# A Nanobody Against a Carrier Domain-Containing Protein, Edit by Edit

The target is a carrier domain-containing protein, with this sequence: MNISQEVLRVVDEVLSLNGRSATFTRDTPLLGAIPELDSMAVVTLITTLEEQFGLVVDDDDIDGSTFATVGSLTDFVSSKLAT

The binder is a nanobody, numbered sequentially along its chain, and it starts as: QVQLVESGGGLVQAGGSLRLSCAVSGRTFGIIRMGWFRQAPGKEREFVATIVARTDFTLYADSVKGRFTISRDTAKNMVFLQMNSLKIEDTALYYCAVIDRSLLSGRRGSGRYNYWGQGTQVTVSS

Computed backbone of the complex, before any changes:
């Protein structure tokens, strides 16, 4: 199972990108770069990731870099799953 | 209250297979993720595999990928670990564990496995 593909699928769905995520790479910027990703979308994205991957995300788990890029978000999910 | 009981461990030759079982009982409504961990003597406990309760998404440690398979039977509240192509390095005490969201009263530091079984020994010989 490819975590990156599942994370991108969730991002595409939550932000209604209609498949635009197919061009994304680990370096693709997210927060501040994609207008659909506003403060409400961040909350929805966290909730959806929790459901998809069975995670518990605490306020203290999130910092300013978590949603910076596709790569940072993917790494965050991976680290939560491995622990 | 959730209770976990592992079984199916034993002695097996390298290259062989074992199937571990974990019986999950009690109030299981809040379980969001289940997993297997292992601890060899003198080493820290390490992640082996996990399965997400809602979606059946799975993740494996690199050392077991392609050889081990986590699965579950929801009707029987069972979690399984099929271990194929066993190596001497797989020798360890194997633990079943779950994350139960119902114990998380909005507290920080959550997301760790909060129920653990007693473990079942797997010994792989040459």
């Amino acid at each position: 199972m490819n975590i990156s593909q599942e994370v991108l699928r969730v991002v595409d769905e939550v932000l209604s990108l209609n498949g635009r995520s197919a061009t994304f790479t680990r370096d693709t910027p997210l927060l501040g770069a994609i207008p659909e990703l506003d403060s409400m979308a961040v909350v929805t994205l966290i909730t959806t990731l929790e459901e998809q991957f069975g995670l518990v995300v605490d306020d203290d788990d999130i910092d300013g870099s978590t949603f910076a890029t596709v790569g940072s978000l993917t790494d965050f999910v991976s680290s939560k799953l491995a622990t | 209250q959730v209770q976990l009981v592992e079984s199916g461990g034993g002695l097996v030759q390298a290259g062989g297979s074992l199937r571990l079982s974990c019986a999950v009982s009690g109030r299981t409504f809040g379980i969001i993720r289940m997993g297997w961990f292992r601890q060899a003597p003198g080493k820290e406990r390490e992640f082996v595999a996990t399965i997400v309760a809602r979606t059946d998404f799975t993740l494996y440690a690199d050392s077991v990928k392609g050889r081990f398979t986590i699965s579950r039977d929801t009707a029987k509240n069972m979690v399984f670990l099929q271990m194929n192509s066993l190596k001497i390095e797989d020798t360890a005490l194997y633990y079943c564990a779950v994350i139960d969201r119902s114990l998380l009263s909005g507290r920080r530091g959550s997301g760790r496995y909060n129920y653990w079984g007693q473990g079942t020994q797997v010994t792989v010989s040459s």

Everything said here about structure or binding comes from computation; none of it has been measured.

## Step 1: leucine in place of Thr50, glycine in place of Tyr113

The interaction between the target and the variant with leucine in place of Thr50 and glycine in place of Tyr113 is predicted to suffer. The starting design therefore remains the parent. In it, Thr50, in CDR2, only grazes the target's Leu81, while Tyr113, in CDR3, packs against the target's Thr83. The variant's pose is too uncertain to show what replaces these contacts. Glycine has no side chain to fill the space of a tyrosine ring, which may be part of the cost, but the two edits came together and cannot be separated.

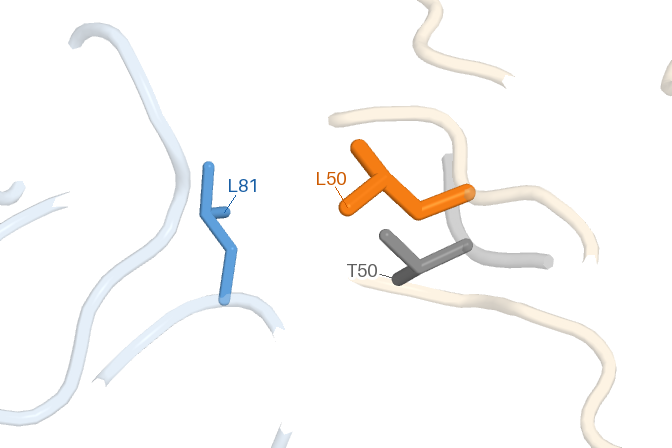
Leucine in place of the binder's Thr50, with the old side chain in gray, the new one in orange and the target's Leu81 in blue. Throughout, dashed lines are the polar contacts of just the one model drawn; the description keeps to bonds found in a majority of the models.

## Step 2: glycine in place of Thr55, proline in place of Ser105

If the binder is given glycine in place of Thr55 and proline in place of Ser105, it will likely bind the target better, so this variant becomes the parent. The contacts do not make the reason obvious. In CDR2, the side chain of Thr55 hydrogen-bonds to the backbone of the target's Gln52 and packs on that residue; Gly55 does neither. Residue 105, in CDR3, has no steady contact before or after.

Elsewhere, Ile32 now packs on the target's Leu55, and Arg33 gains a hydrogen bond to the backbone of Phe53 but loses one to the backbone of Lys80. Phe47 leaves Ala82, and Val52 leaves Phe53. The gain belongs to the pair, and nothing here says which edit earns it.

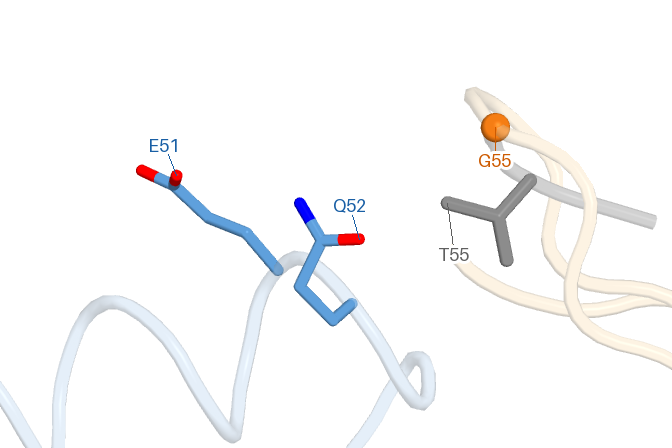
Glycine in place of the binder's Thr55, shown with the target's Glu51 and Gln52.

## Step 3: leucine in place of Val52

The variant with leucine in place of Val52 shows much poorer predicted binding, and the parent stays as it was. Val52 lies in CDR2, lightly touching the target's Glu51, Gln52, Phe53 and Gly54, the stretch where a helix ends and a loop begins. No trustworthy pose emerges for the variant. Leucine is just as greasy as valine but larger, so a plausible inference is that there is little spare room here.

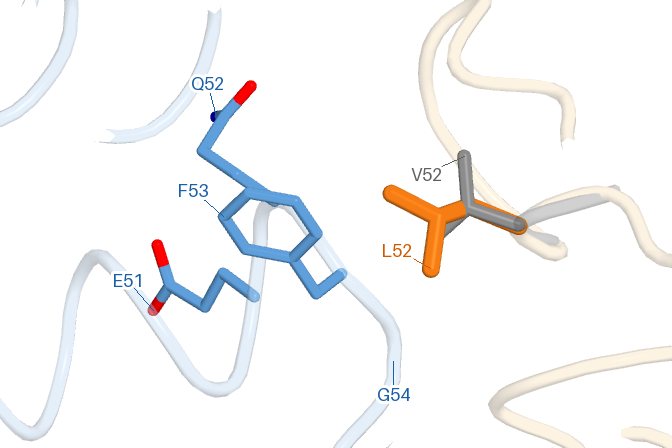
Leucine in place of the binder's Val52, laid onto the earlier design's pose, with the target's Glu51, Gln52, Phe53 and Gly54.

## Step 4: threonine in place of Ile32, leucine in place of Gly109

Next comes threonine in place of Ile32 with leucine in place of Gly109, binder against the target: a large predicted regression from the parent, which is kept. Ile32, in CDR1, packs on the target's Gly54 and Leu55. Gly109, in CDR3, comes only lightly against Asp58. The variant's own contacts cannot be read with confidence. Threonine is smaller and more polar than isoleucine, which may weaken a greasy contact, but this pair alone cannot say how much each edit contributes.

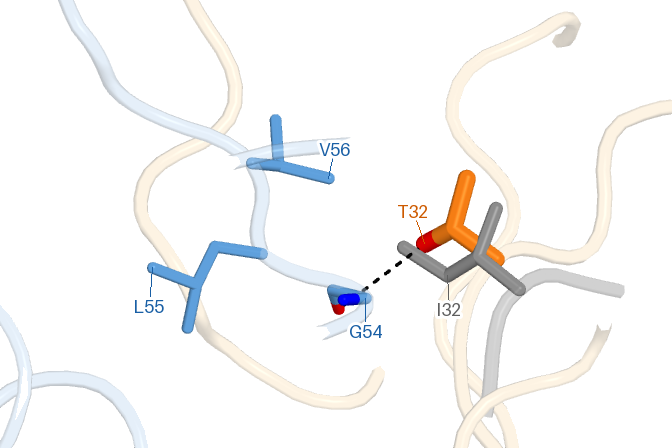
Threonine in place of the binder's Ile32, with the target's Gly54, Leu55 and Val56.

## Step 5: valine in place of Thr50, arginine in place of Leu103

The binder with valine in place of Thr50 and arginine in place of Leu103 should, by prediction, bind the target far less avidly than the parent, which does not change. Neither Thr50, in CDR2, nor Leu103, in CDR3, has a steady contact with the target in the parent, and the variant's placement is unclear. The contacts therefore offer no explanation.

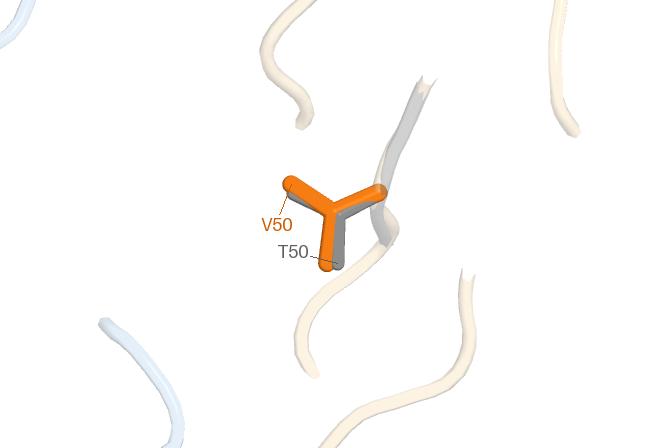
Valine in place of the binder's Thr50, laid onto the earlier design's pose; no target residue is close enough to be drawn.

## Step 6: threonine in place of Ile32

The interaction between the target and the variant with threonine in place of Ile32 is predicted to suffer badly, and the parent is retained. This is half of step 4, now tested alone. The side chain at stake is again the CDR1 isoleucine against the target's Gly54 and Leu55, and again the model cannot settle the variant's pose. The isoleucine-to-threonine edit is enough by itself for a large predicted loss, which fits the idea that this spot wants a fully nonpolar side chain.

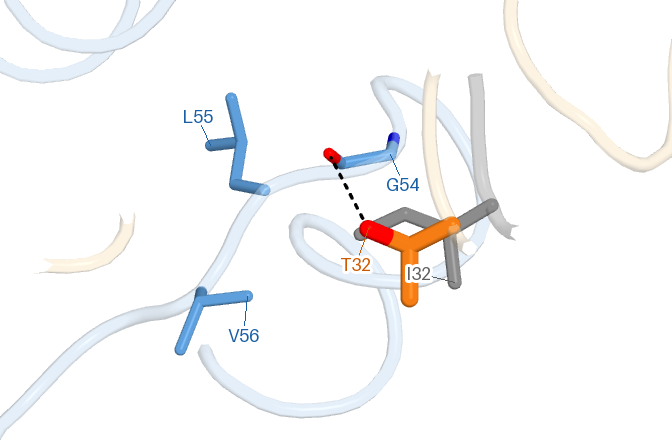
Threonine in place of the binder's Ile32, tested alone, with the target's Gly54, Leu55 and Val56.

## Step 7: valine in place of Thr50

If the binder is given valine in place of Thr50, it will likely bind the target worse, so the parent carries on unchanged. The drop is plain but smaller than in step 5, where arginine at 103 came along as well. That comparison hints that Arg103 adds a penalty of its own. As for residue 50, it has no steady target contact in this parent, and the variant's pose is doubtful, so the contacts leave its loss unexplained.

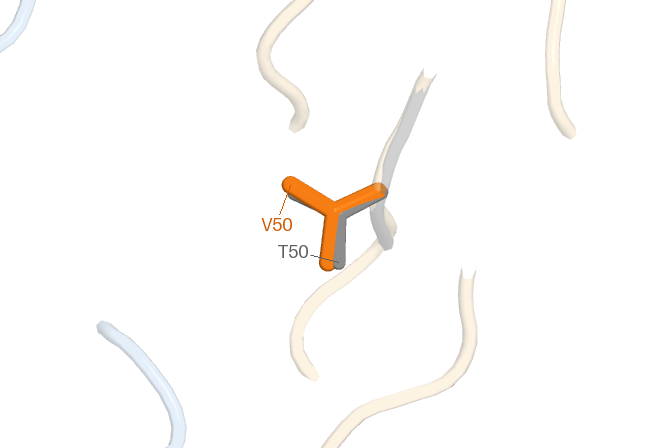
Valine in place of the binder's Thr50, tested alone and laid onto the earlier design's pose; no target residue is close enough to be drawn.

## Step 8: isoleucine in place of Arg101 and of Arg112

The variant with isoleucine in place of both Arg101 and Arg112 shows much poorer predicted binding, and the parent holds. Both arginines belong to CDR3. Arg101 packs on the target's Val56, and Arg112 lightly touches Thr83. What the isoleucines do instead cannot be told reliably. The edits remove two positive charges, a possible cost beside a target surface that includes the acidic Glu51 and Asp58, though no salt bridge from either arginine is seen. The two positions are not tested separately.

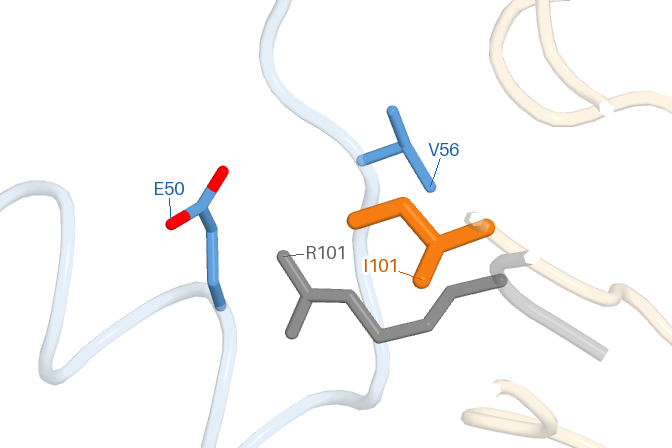
Isoleucine in place of the binder's Arg101, with the target's Glu50 and Val56.

## Step 9: tryptophan in place of Gly109

Now tryptophan in place of Gly109, binder against the target: a large predicted regression from the parent, which stays. Gly109, in CDR3, sits lightly against the target's Asp58. Tryptophan puts the largest of the natural side chains where there was none, and crowding is the likely reason, although the variant's pose is too uncertain to confirm a clash. Step 4 also put a bulky side chain here and also lost, but with a second edit alongside.

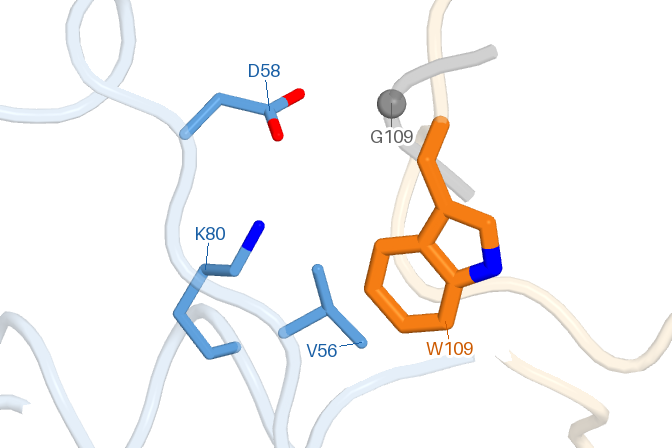
Tryptophan in place of the binder's Gly109, with the target's Val56, Asp58 and Lys80.

## Step 10: threonine in place of Ile99

The binder with threonine in place of Ile99 should, by prediction, bind the target less avidly than the parent, so the edit is dropped. Ile99 is a CDR3 residue that makes slight contact with the target's Gly54. The new contacts are not resolved. The loss is plain rather than large, and it may reflect the swap of a greasy side chain for a smaller, more polar one.

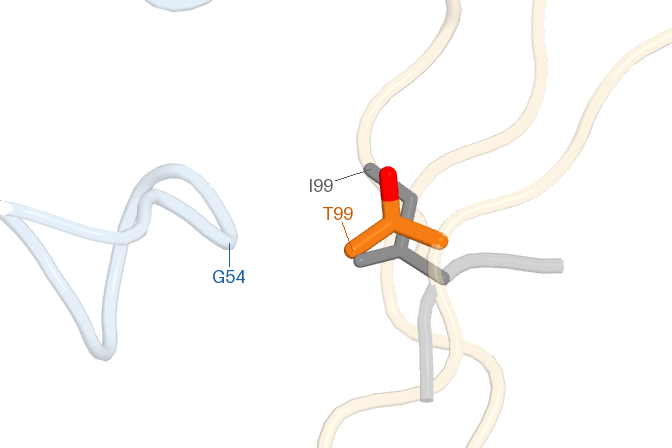
Threonine in place of the binder's Ile99, with the target's Gly54.

## Step 11: alanine in place of Ser110

The interaction between the target and the variant with alanine in place of Ser110 is predicted to suffer heavily, leaving the parent in place. Ser110, in CDR3, has only a faint contact with the target's Val56. Alanine is close to serine in size and lacks only the hydroxyl, so the hydroxyl may matter. Still, so light a contact does not account for so large a loss, and the variant's pose is not dependable enough to help.

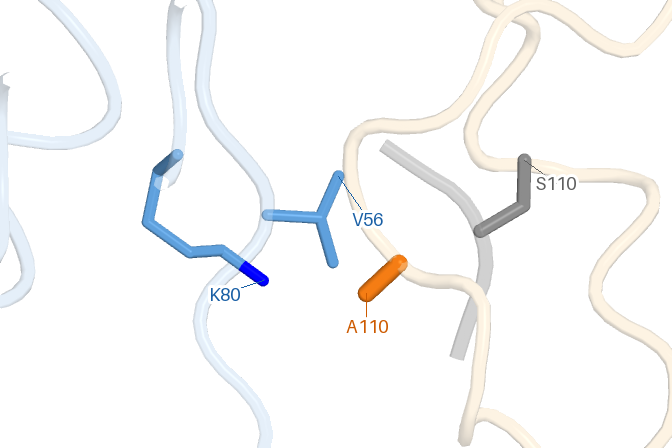
Alanine in place of the binder's Ser110, with the target's Val56 and Lys80.

## Step 12: phenylalanine in place of Thr58

If the binder is given phenylalanine in place of Thr58, it will likely bind the target far worse, and the parent is not replaced. Thr58, in CDR2, brushes the target's Met1 near the start of the chain. An aromatic ring beside methionine is often favorable, so the contact alone would not predict this. The ring's extra bulk is one possible cause, but the model gives no firm pose to check it against.

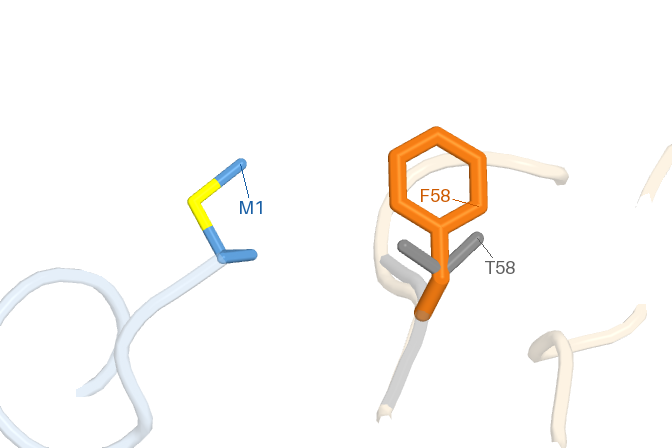
Phenylalanine in place of the binder's Thr58, laid onto the earlier design's pose, with the target's Met1.

## Step 13: proline in place of Arg33

The variant with proline in place of Arg33 shows much poorer predicted binding, so the parent survives. In CDR1, the side chain of Arg33 hydrogen-bonds to the backbone of the target's Phe53 and Gly54 and also packs on Gly54. Proline's side chain can form no hydrogen bonds and carries no charge, so losing those bonds is a reasonable explanation, even though the variant's pose remains unsettled.

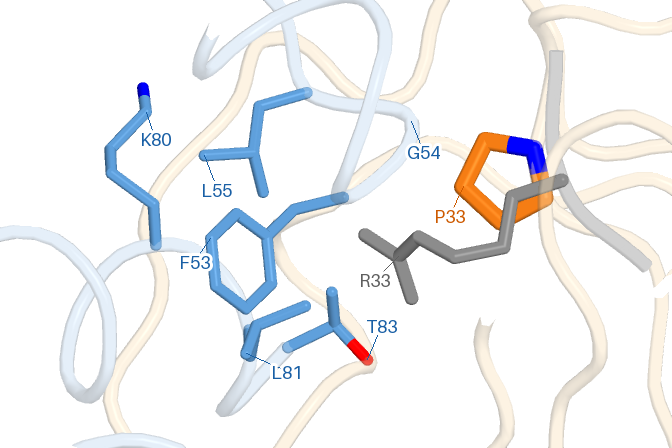
Proline in place of the binder's Arg33, laid onto the earlier design's pose, with the target's Phe53, Gly54, Leu55, Lys80, Leu81 and Thr83.

## Step 14: threonine in place of Gly55, leucine in place of Ile99

Then threonine in place of Gly55 with leucine in place of Ile99, binder against the target: a large predicted improvement on the parent, and the variant takes its place. Thr55 again hydrogen-bonds through its side chain to the backbone of the target's Gln52 and packs on it, where glycine did nothing. Leu99 lightly touches Val56 as well as Gly54.

Around them, Arg33 regains its bond to the backbone of Lys80 but gives up the one to Phe53, Phe47 returns to Ala82, Thr50 now packs on Leu81, and Ile32 leaves Leu55. The restored contacts at 55 probably help, but the two edits share the credit. Since Pro105 stays, this is not a return to the starting design.

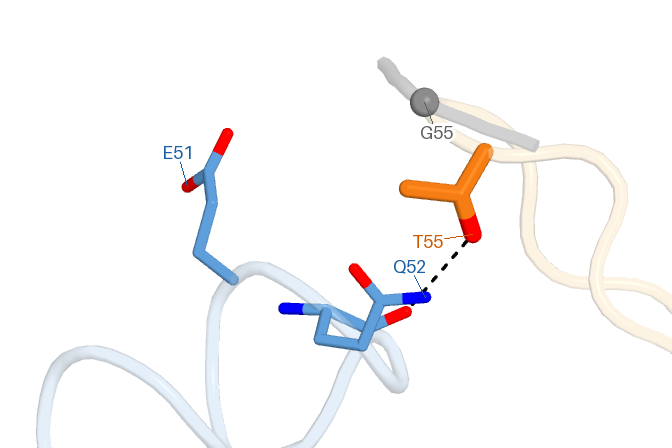
Threonine in place of the binder's Gly55, with the target's Glu51 and Gln52.

## Step 15: valine in place of Thr50

The binder with valine in place of Thr50 should, by prediction, bind the target more avidly than the parent, and it becomes the new parent. The same edit lost in step 7. The difference is the surroundings: residue 50 had no steady contact then, whereas in this parent it already packs on the target's Leu81, and Val50 keeps that contact. Valine is less polar than threonine at nearly the same size, which suits a leucine neighbor.

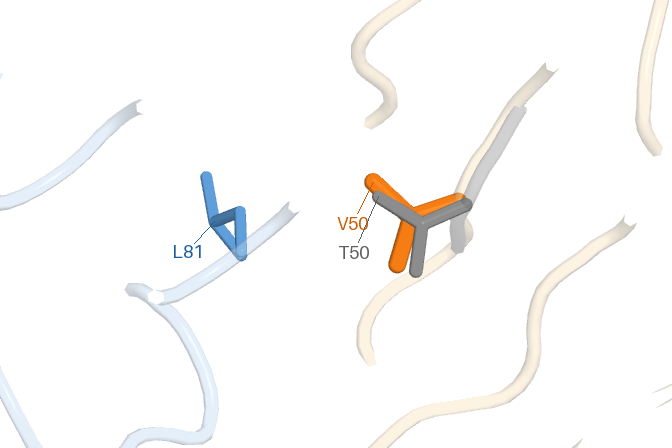
Valine in place of the binder's Thr50, with the target's Leu81.

## Step 16: alanine in place of Gly111, glutamate in place of Tyr113

The interaction between the target and the variant with alanine in place of Gly111 and glutamate in place of Tyr113 is predicted to suffer severely, so the parent is kept. Both residues are in CDR3. Gly111 lightly touches the target's Val56, Lys80 and Thr83. Tyr113 does more: its side chain hydrogen-bonds to the backbone of Leu81, its backbone pairs with that of Thr83, and it packs on Thr83. The variant yields no pose worth interpreting. Glutamate swaps an aromatic ring for a negative charge, a likely cost, though Ala111 may share the blame.

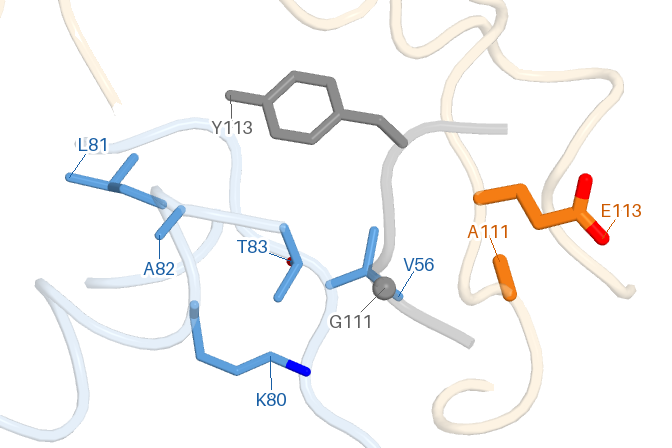
Glutamate in place of the binder's Tyr113 and alanine in place of its Gly111, with the target's Val56, Lys80, Leu81, Ala82 and Thr83.

## Step 17: isoleucine in place of Arg54, proline in place of Gly111

If the binder is given isoleucine in place of Arg54 and proline in place of Gly111, it will likely bind the target far worse, and the parent stands. Here the variant's contacts can be read. Arg54, in CDR2, lies lightly against the target's Glu51, and Ile54 has no steady contact. Pro111 packs on Val56, but Arg101 no longer does. Arg33 now packs on Gly54, and Ser110 hydrogen-bonds to Lys80. Losing a positive charge near Glu51 may explain part of the result; the gained contacts clearly do not offset it.

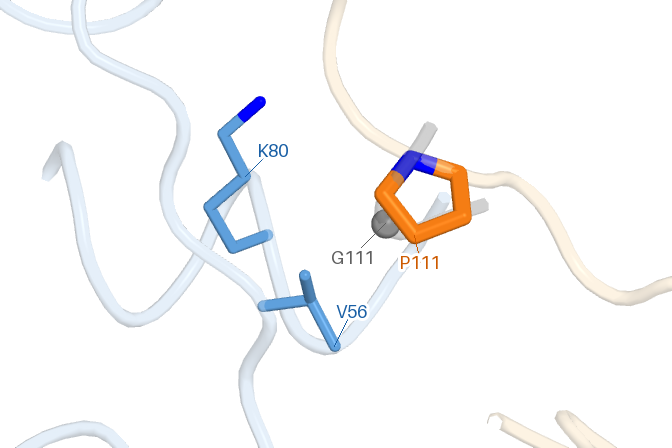
Proline in place of the binder's Gly111, with the target's Val56 and Lys80.

## The final design

The best design is the one from step 15. It differs from the start by valine at 50, leucine at 99 and proline at 105, and is predicted to bind far better than the start: QVQLVESGGGLVQAGGSLRLSCAVSGRTFGIIRMGWFRQAPGKEREFVAVIVARTDFTLYADSVKGRFTISRDTAKNMVFLQMNSLKIEDTALYYCAVLDRSLLPGRRGSGRYNYWGQGTQVTVSS

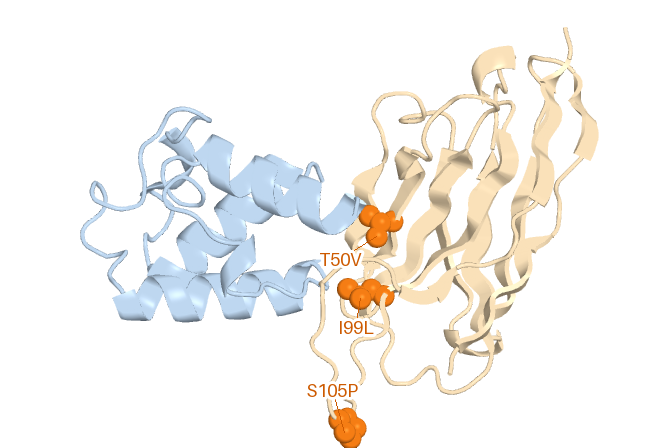
The whole final complex, with the target in pale blue, the binder in pale orange and the side chains that differ from the start as orange spheres.

## What this target wants from a binder

The predictions favor a nonpolar CDR1 and CDR2 surface with a few well-placed polar groups. Position 32 wants a greasy side chain against Gly54, and threonine fails there even alone. Position 33 wants arginine, whose side chain reaches the backbone of Gly54 and Lys80. Position 52 favors valine over the larger leucine. Phe57 and Leu59, never edited, cover the target's Ile3 and Leu81.

Position 50 depends on context: valine helps only once the residue packs on Leu81. Threonine at 55 bonds to the backbone of Gln52 and belongs to the best design, yet glycine was there in an earlier improvement, so its value is likely rather than proven.

In CDR3, Tyr113 appears to anchor the Leu81 and Thr83 end, though both of its replacements came with other edits. Arginines at 101 and 112 look worth keeping as a pair, and Arg54 may be useful near Glu51. Position 99 favors a nonpolar residue over threonine. What the predictions advise against is bulk at Gly109 or Thr58, and even the small change from Ser110 to alanine. Gly111 is best left alone, with less certainty, since it was only ever changed in company.